# Side-chain swaps in a minibinder against a hemerythrin-like protein

A binder at this site must cover exposed nonpolar side chains while accommodating the charges around them. The target is a hemerythrin-like domain-containing protein from Burkholderiales, and its mostly helical site sets methionine, isoleucine, leucine and valine among numerous glutamates and an arginine.

Target sequence, possibly one domain of the protein: MTHIPKWSPSLSVHNAVLDEQHIMLIEIVNELLGTLRETPWHPEHAVNLLEEILGLSRRHDALEEQLLDSHNCPTLEQHRAIHRRVEGELQQWLARTQEGLFDKVGLARYLEHFMGHHLAETDMPVKGYLHG

Starting design, a 77-residue minibinder: MSSSSSEESQRVLFLAELLKRMLYRRRRGRSGSVRRVRRFFKEIIRKSSPSIIQPLAEYIESLGDPDLREIYEEIVR

This is the structural model for those sequences.
Amino acid sequence: MTHIPKWSPSLSVHNAVLDEQHIMLIEIVNELLGTLRETPWHPEHAVNLLEEILGLSRRHDALEEQLLDSHNCPTLEQHRAIHRRVEGELQQWLARTQEGLFDKVGLARYLEHFMGHHLAETDMPVKGYLHG
Amino acid sequence: MSSSSSEESQRVLFLAELLKRMLYRRRRGRSGSVRRVRRFFKEIIRKSSPSIIQPLAEYIESLGDPDLREIYEEIVR
């Protein structure tokens, strides 16, 4: 069984747009994990899915930061720093995959960690500042 | 940065993004993936105020992509 969180109401940050973005992000990550297990392997599909993950993450993070700022979240700058680090990590994985330096096991472990940490460790602690 | 803080405006943008993902996946022959995104799109529409339909249609039209408009019309018909 591939280990990434399933969406459930317990993961809600009580903002419908952010929740919908989380649901879509989980779906894309699951699709990429599936692609990494395919035979034959399809590197161009993996690149496209990583591009989708990075693009959605940037839009999601920008909206989160806007909401945290407008609600005067005291840990906003810590949250921004986490977002920039994770976006940089995703960009690095994208670049490696585009260059043909394929570490499928490492990427799969990263993606599982990425989704789990994003939901549980990054967004849930500040959900009181994300209400829509 | 944000000229609109409206949840409805952000939903319009997100729904348009889902249509673009469906179009991209359809062009690559991934129909099962398209069906899943379509179901999610419809669920968001069902949960939204009916007032979202006009701004969404206007935004889709403003993008000027006939394939995007076609997939939108397939879903809402």

All structures and binding outcomes here are computed predictions, not measurements.

In the starting model, binder F14 and L18 on helix 1 and F40 on helix 2 gather around target M24. Binder R11, R25 and R36 form salt bridges with target glutamates, while binder E17 pairs with target R59. Each trial alters the baseline, meaning the best design so far, and is compared with it.

Trial 1. The binder carrying R to F at position 25 is predicted to fall far short of the baseline in binding the target. Binder R25, on helix 1, forms salt bridges with target E27, E31 and E52, which a neutral ring cannot do. The variant cannot be placed reliably, so its contacts are unknown, but the starting design plausibly depends on that charge pairing. The swap is dropped.

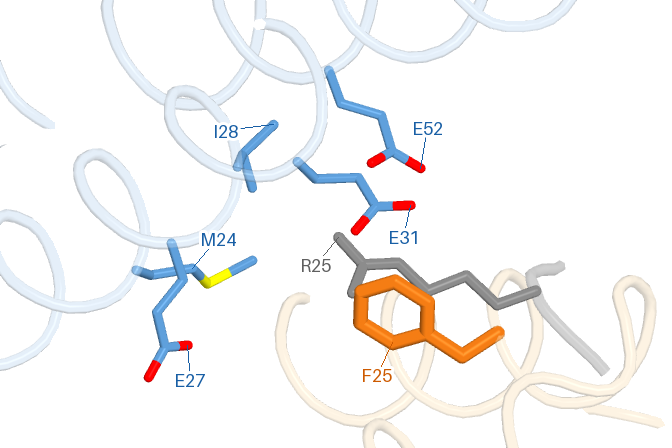
R to F at binder position 25, with the old side chain in gray, the new one in orange, and target M24, E27, I28, E31 and E52 in blue. Throughout, dashed lines are the polar contacts of just the one model drawn; the discussion ignores those that don't recur across predictions.

Trial 2. The binder bearing L to F at position 18 is predicted to stick to the target far less well than the baseline. Binder L18, on helix 1, rests against target M24, and the variant finds no well-defined position. A larger, rigid ring may fit poorly where leucine sits. Leucine stays.

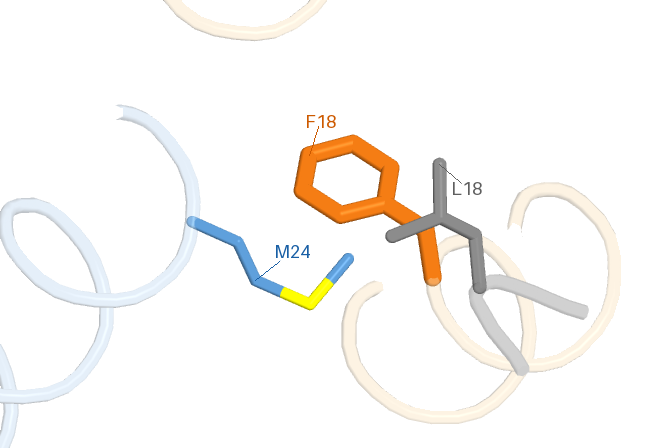
L to F at binder position 18, beside target M24.

Trial 3. With R to N at position 25 and F to M at position 40, the modelled grip on the target loosens. Asparagine lacks the charge behind the salt bridges of binder R25, and methionine replaces the ring that helix 2 lays across target E20, I23 and M24. The new arrangement is uncertain, and the loss cannot be assigned to either swap. Neither is kept.

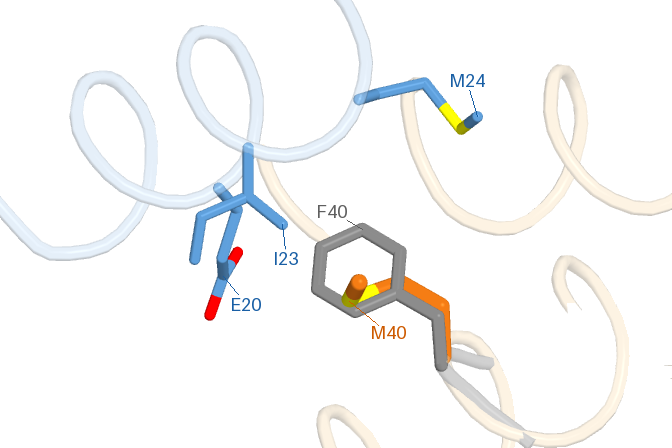
F to M at binder position 40, with the variant laid onto the earlier pose beside target E20, I23 and M24.

Trial 4. As a result of E to K at position 17 and R to L at position 25, predicted affinity decreases sharply. On helix 1, lysine puts a positive charge where binder E17 pairs with target R59, and leucine removes the charge facing target E27, E31 and E52. Either could be costly, but no dependable model of the complex emerges. The baseline stands.

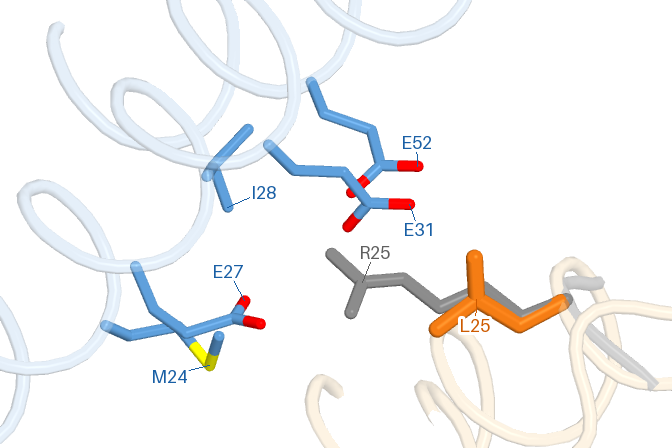
R to L at binder position 25, with the variant laid onto the earlier pose beside target M24, E27, I28, E31 and E52.

Trial 5. With I to L at position 44 present, the binder's hold is expected to loosen. Binder I44, on helix 2, lies against target E20, whereas the variant's placement is unresolved. The two side chains have the same size but different branching, which suggests that shape matters here. Isoleucine is retained.

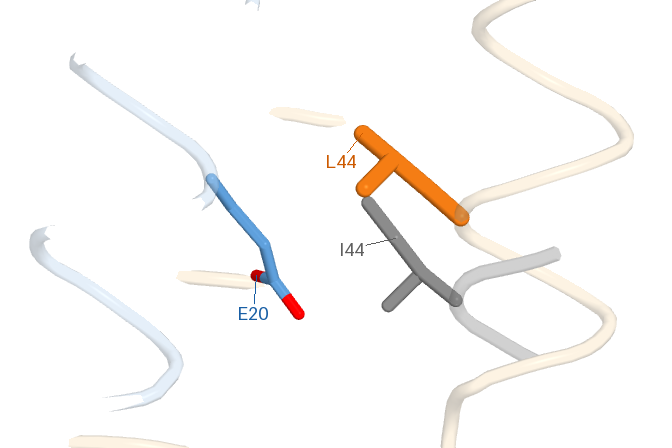
I to L at binder position 44, beside target E20.

Trial 6. The binder carrying V to H at position 37 far outperforms the baseline in predicted binding. Binder V37, on helix 2, only grazes target M24, whereas H37 packs against it. The longer reach and flat ring of histidine probably cover the methionine better, with a polarity suited to the acidic surroundings. Elsewhere, binder Y24 moves its hydrogen bond from target N48 to H45, and binder R30 trades its hydrogen bond to target H45 for a salt bridge with target E38. This variant becomes the baseline.

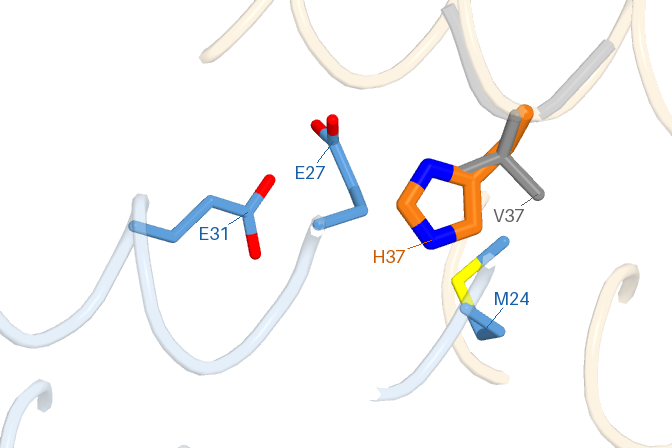
V to H at binder position 37, with target M24, E27 and E31.

Trial 7. The binder bearing E to S at position 7 is predicted to stick much more weakly than the baseline. Binder E7, on helix 1, leans on target V17, while serine makes no lasting contact, perhaps because it is too short. The hydrogen bond from binder Y24 to target H45 also disappears, as does the packing of binder R36 against target E27, so the cost may be spread across the interface. The swap is discarded.

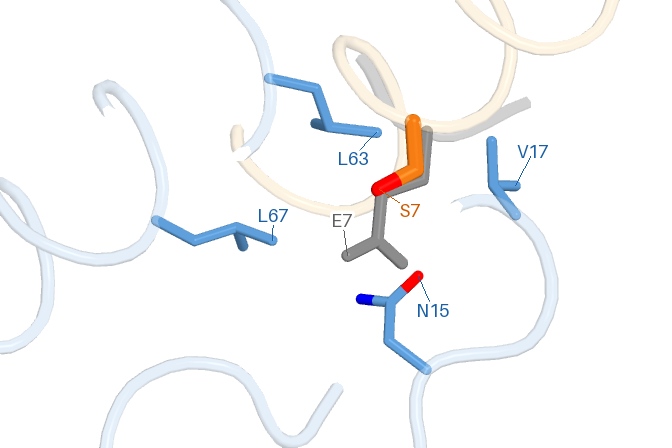
E to S at binder position 7, with target N15, V17, L63 and L67.

Trial 8. With R to Y at position 30, the computed grip tightens. Binder R30, in a loop, forms a salt bridge with target E38 and lies against target H45. Tyrosine keeps only the H45 contact. An aromatic ring may suit the histidine better, although the contacts alone do not explain the gain. Y30 joins H37 in the baseline.

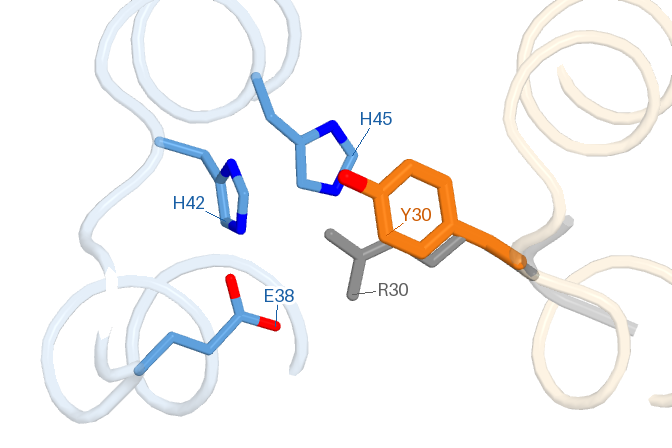
R to Y at binder position 30, with target E38, H42 and H45.

Trial 9. As a result of E to T at position 17, predicted affinity falls steeply. In this baseline binder E17 only brushes target R59, and threonine does the same, so the local contact explains little. Farther away, binder Y24 loses target H45 and N48, despite gains such as a hydrogen bond from binder E7 to target N15. Losing the negative charge, or placing a beta-branched residue in helix 1, may unsettle the fit. Glutamate stays.

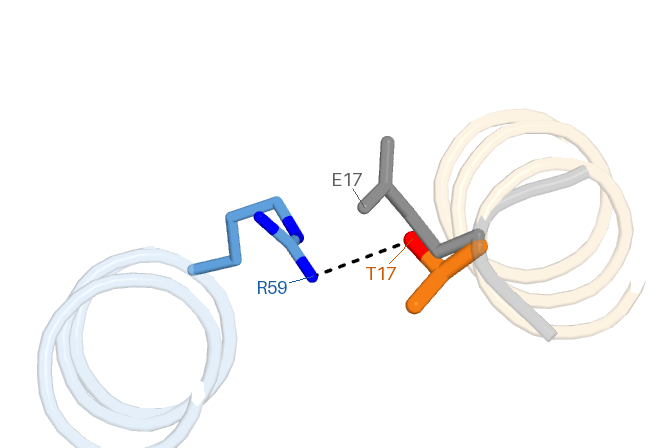
E to T at binder position 17, beside target R59.

Trial 10. With R to W at position 25 present, the hold on the target is expected to weaken. Salt bridges to target E31 and E52 give way to packing against target N48 and E52. The binder also shifts, and its R11 and F14 lose contact with target E20 while gaining target V17. The new packing apparently does not repay these losses. The baseline is unchanged.

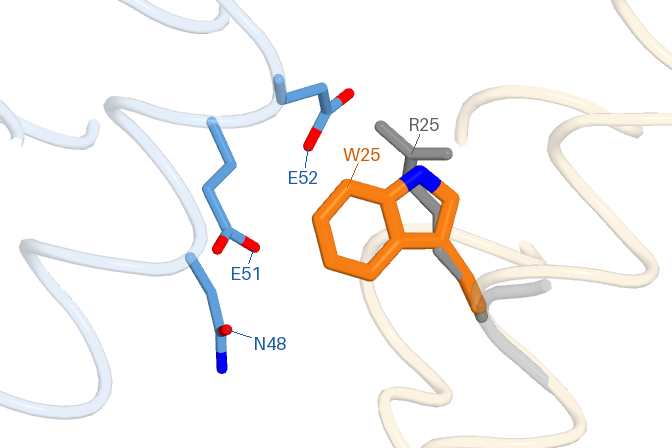
R to W at binder position 25, with the old binder laid onto the new pose beside target N48, E51 and E52.

Trial 11. The binder carrying F to L at position 14 and Y to R at position 24 roughly matches the baseline in predicted binding. On helix 1, the smaller L14 keeps target E20, Q21 and M24 but no longer reaches L56. Binder R24 gives up the tyrosine's contacts with target H45 and N48 for a salt bridge with target E52, which binder R25 loses as the pose moves. Gains and losses may cancel, and neither swap is carried forward.

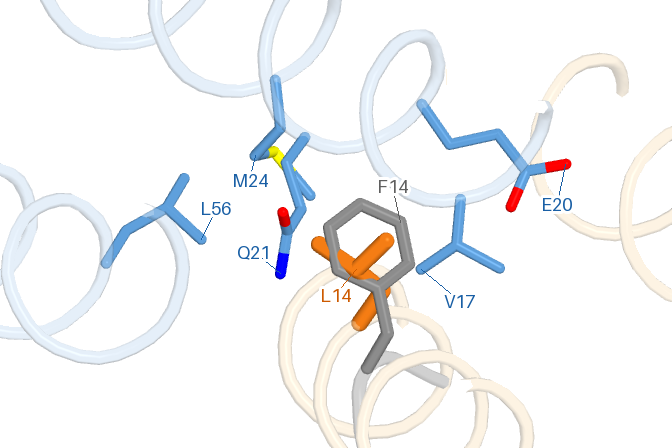
F to L at binder position 14, with target V17, E20, Q21, M24 and L56.

Trial 12. The binder bearing E to K at position 7 is predicted to stick far worse than the baseline. Lysine leaves target V17 and hydrogen-bonds to the backbone of target G132, at the end of the chain. As with serine, both the V17 contact and the hydrogen bond from binder Y24 to target H45 vanish, suggesting that this baseline relies on them. The swap is dropped.

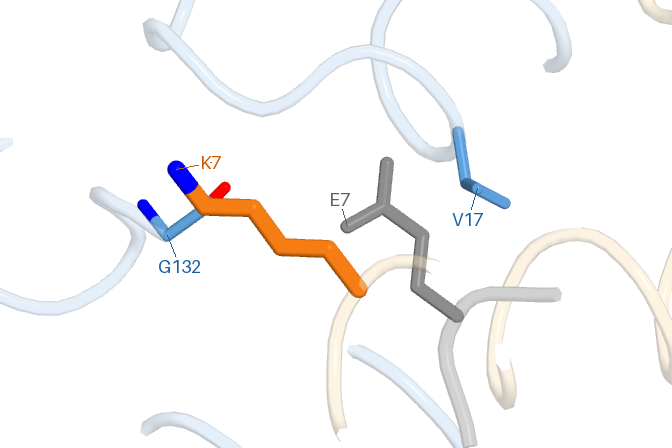
E to K at binder position 7, with target V17 and G132.

Trial 13. With F to W at position 40, the modelled grip loosens greatly. Binder F40 covers target E20, I23 and M24, but the tryptophan variant settles into no trustworthy arrangement. The larger ring may be too bulky for this patch. Phenylalanine is retained.

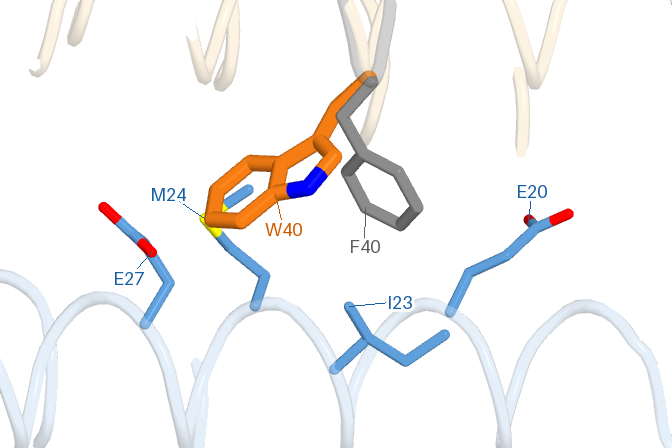
F to W at binder position 40, with the variant laid onto the earlier pose beside target E20, I23, M24 and E27.

Trial 14. As a result of F to W at position 14 and R to F at position 25, predicted affinity increases. Binder W14 keeps the packing against target Q21, M24 and L56, adds V17, and hydrogen-bonds to E20, as an indole NH can and a phenyl ring cannot. Binder F25 rests against target E52 in place of the salt bridges to E31 and E52. The binder repositions, bringing its R21 to target L56 and the E52 backbone, and taking its E7 off target V17. The same swap at position 25 fares badly in trial 1, so its effect appears to depend on context. Neither swap is tested alone on this baseline, and they enter the new one together.

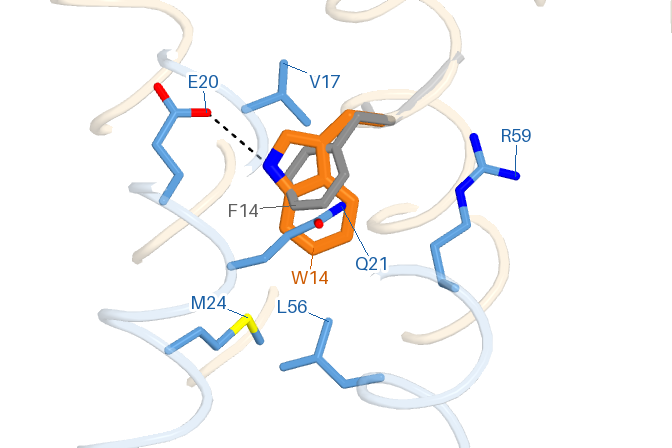
F to W at binder position 14, with the old binder laid onto the new pose beside target V17, E20, Q21, M24, L56 and R59.

Trial 15. With E to Q at position 7 present, the binder's hold is expected to stay about the same. Binder E7 now only skims target G132, while glutamine packs against it and hydrogen-bonds to its backbone. A bond to a potentially mobile chain end may be worth little, and there is no longer a contact with target V17 to lose. The baseline stands.

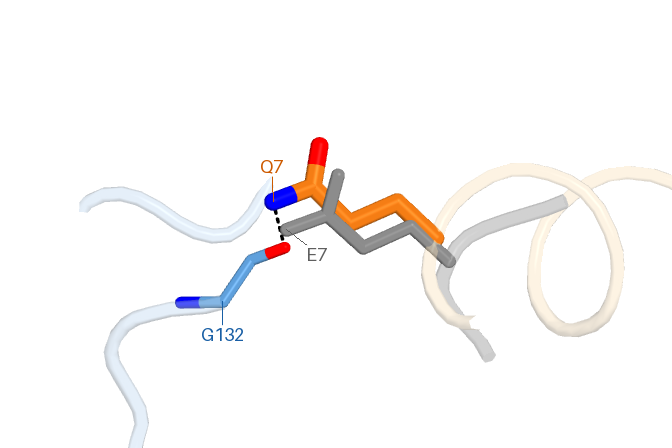
E to Q at binder position 7, beside target G132.

Trial 16. The binder carrying S to D at position 3 is about level with the baseline in predicted binding. Binder S3, in the N-terminal loop, scarcely reaches target G132, and aspartate has no persistent partner. The position probably lies too far out to matter much. Serine stays.

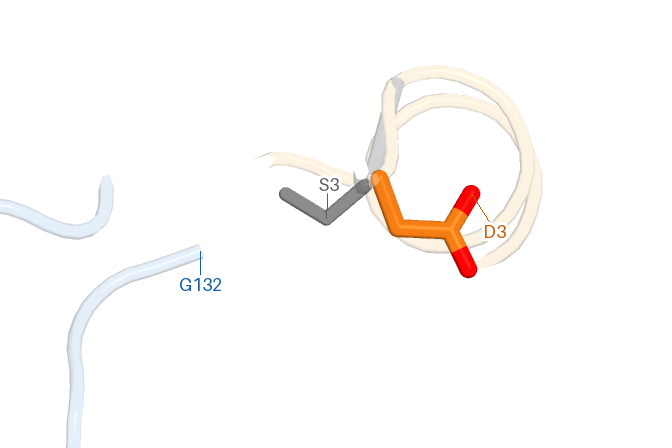
S to D at binder position 3, with target G132.

Trial 17. The binder bearing E to D at position 17 is predicted to stick about as well as the baseline. Binder E17 lies against target R59, and aspartate keeps that contact and adds a salt bridge, with no clear benefit. Set beside the threonine and lysine variants, this suggests that negative charge matters more here than length. The swap is not adopted.

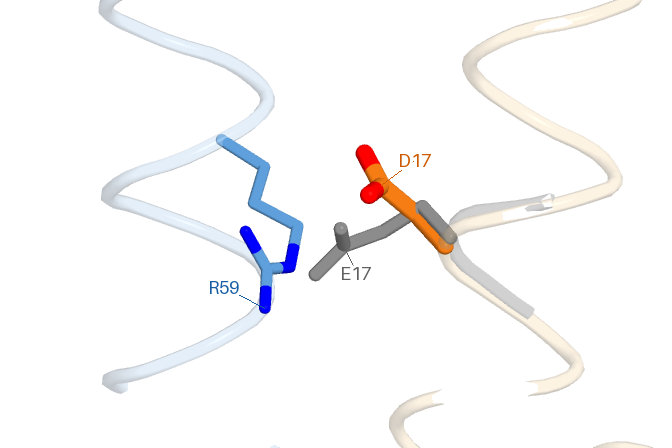
E to D at binder position 17, beside target R59.

The best design overall comes from trial 14. It carries F to W at position 14, R to F at position 25, R to Y at position 30 and V to H at position 37. Its interface is modelled with confidence, and its predicted binding is far better than that of the starting design.

Final sequence: MSSSSSEESQRVLWLAELLKRMLYFRRRGYSGSVRRHRRFFKEIIRKSSPSIIQPLAEYIESLGDPDLREIYEEIVR

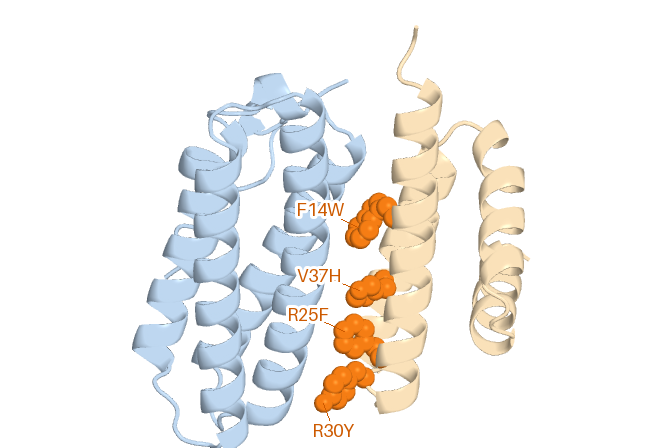
The whole final complex, with the target in pale blue, the binder in pale orange, and side chains that differ from the start as orange spheres.

The predictions favor a binder that encloses target M24 with closely fitted side chains. Here these are binder W14, which combines broad packing with a hydrogen bond to target E20, the aliphatic L18, and the rings of H37 and F40, with the branched I44 alongside on target E20. Tyrosine is favored over arginine at binder loop position 30.

Around this core, the models favor complementary charge. Binder R11 pairs with target E20, binder R28 with target E51, binder R36 with target E27, E31 and E52, and binder R39 with target E27. Either acidic residue at binder position 17 suits target R59.

The predictions argue against larger rings at binder positions 18 and 40, leucine at 44, loss of the acid at 17, and serine or lysine at 7 while that position rests on target V17. Replacing binder R25 is favored only as phenylalanine in the company of W14, Y30 and H37, in a pose where binder R36 serves the same glutamates. An extra bond to the target's chain end brings no predicted gain.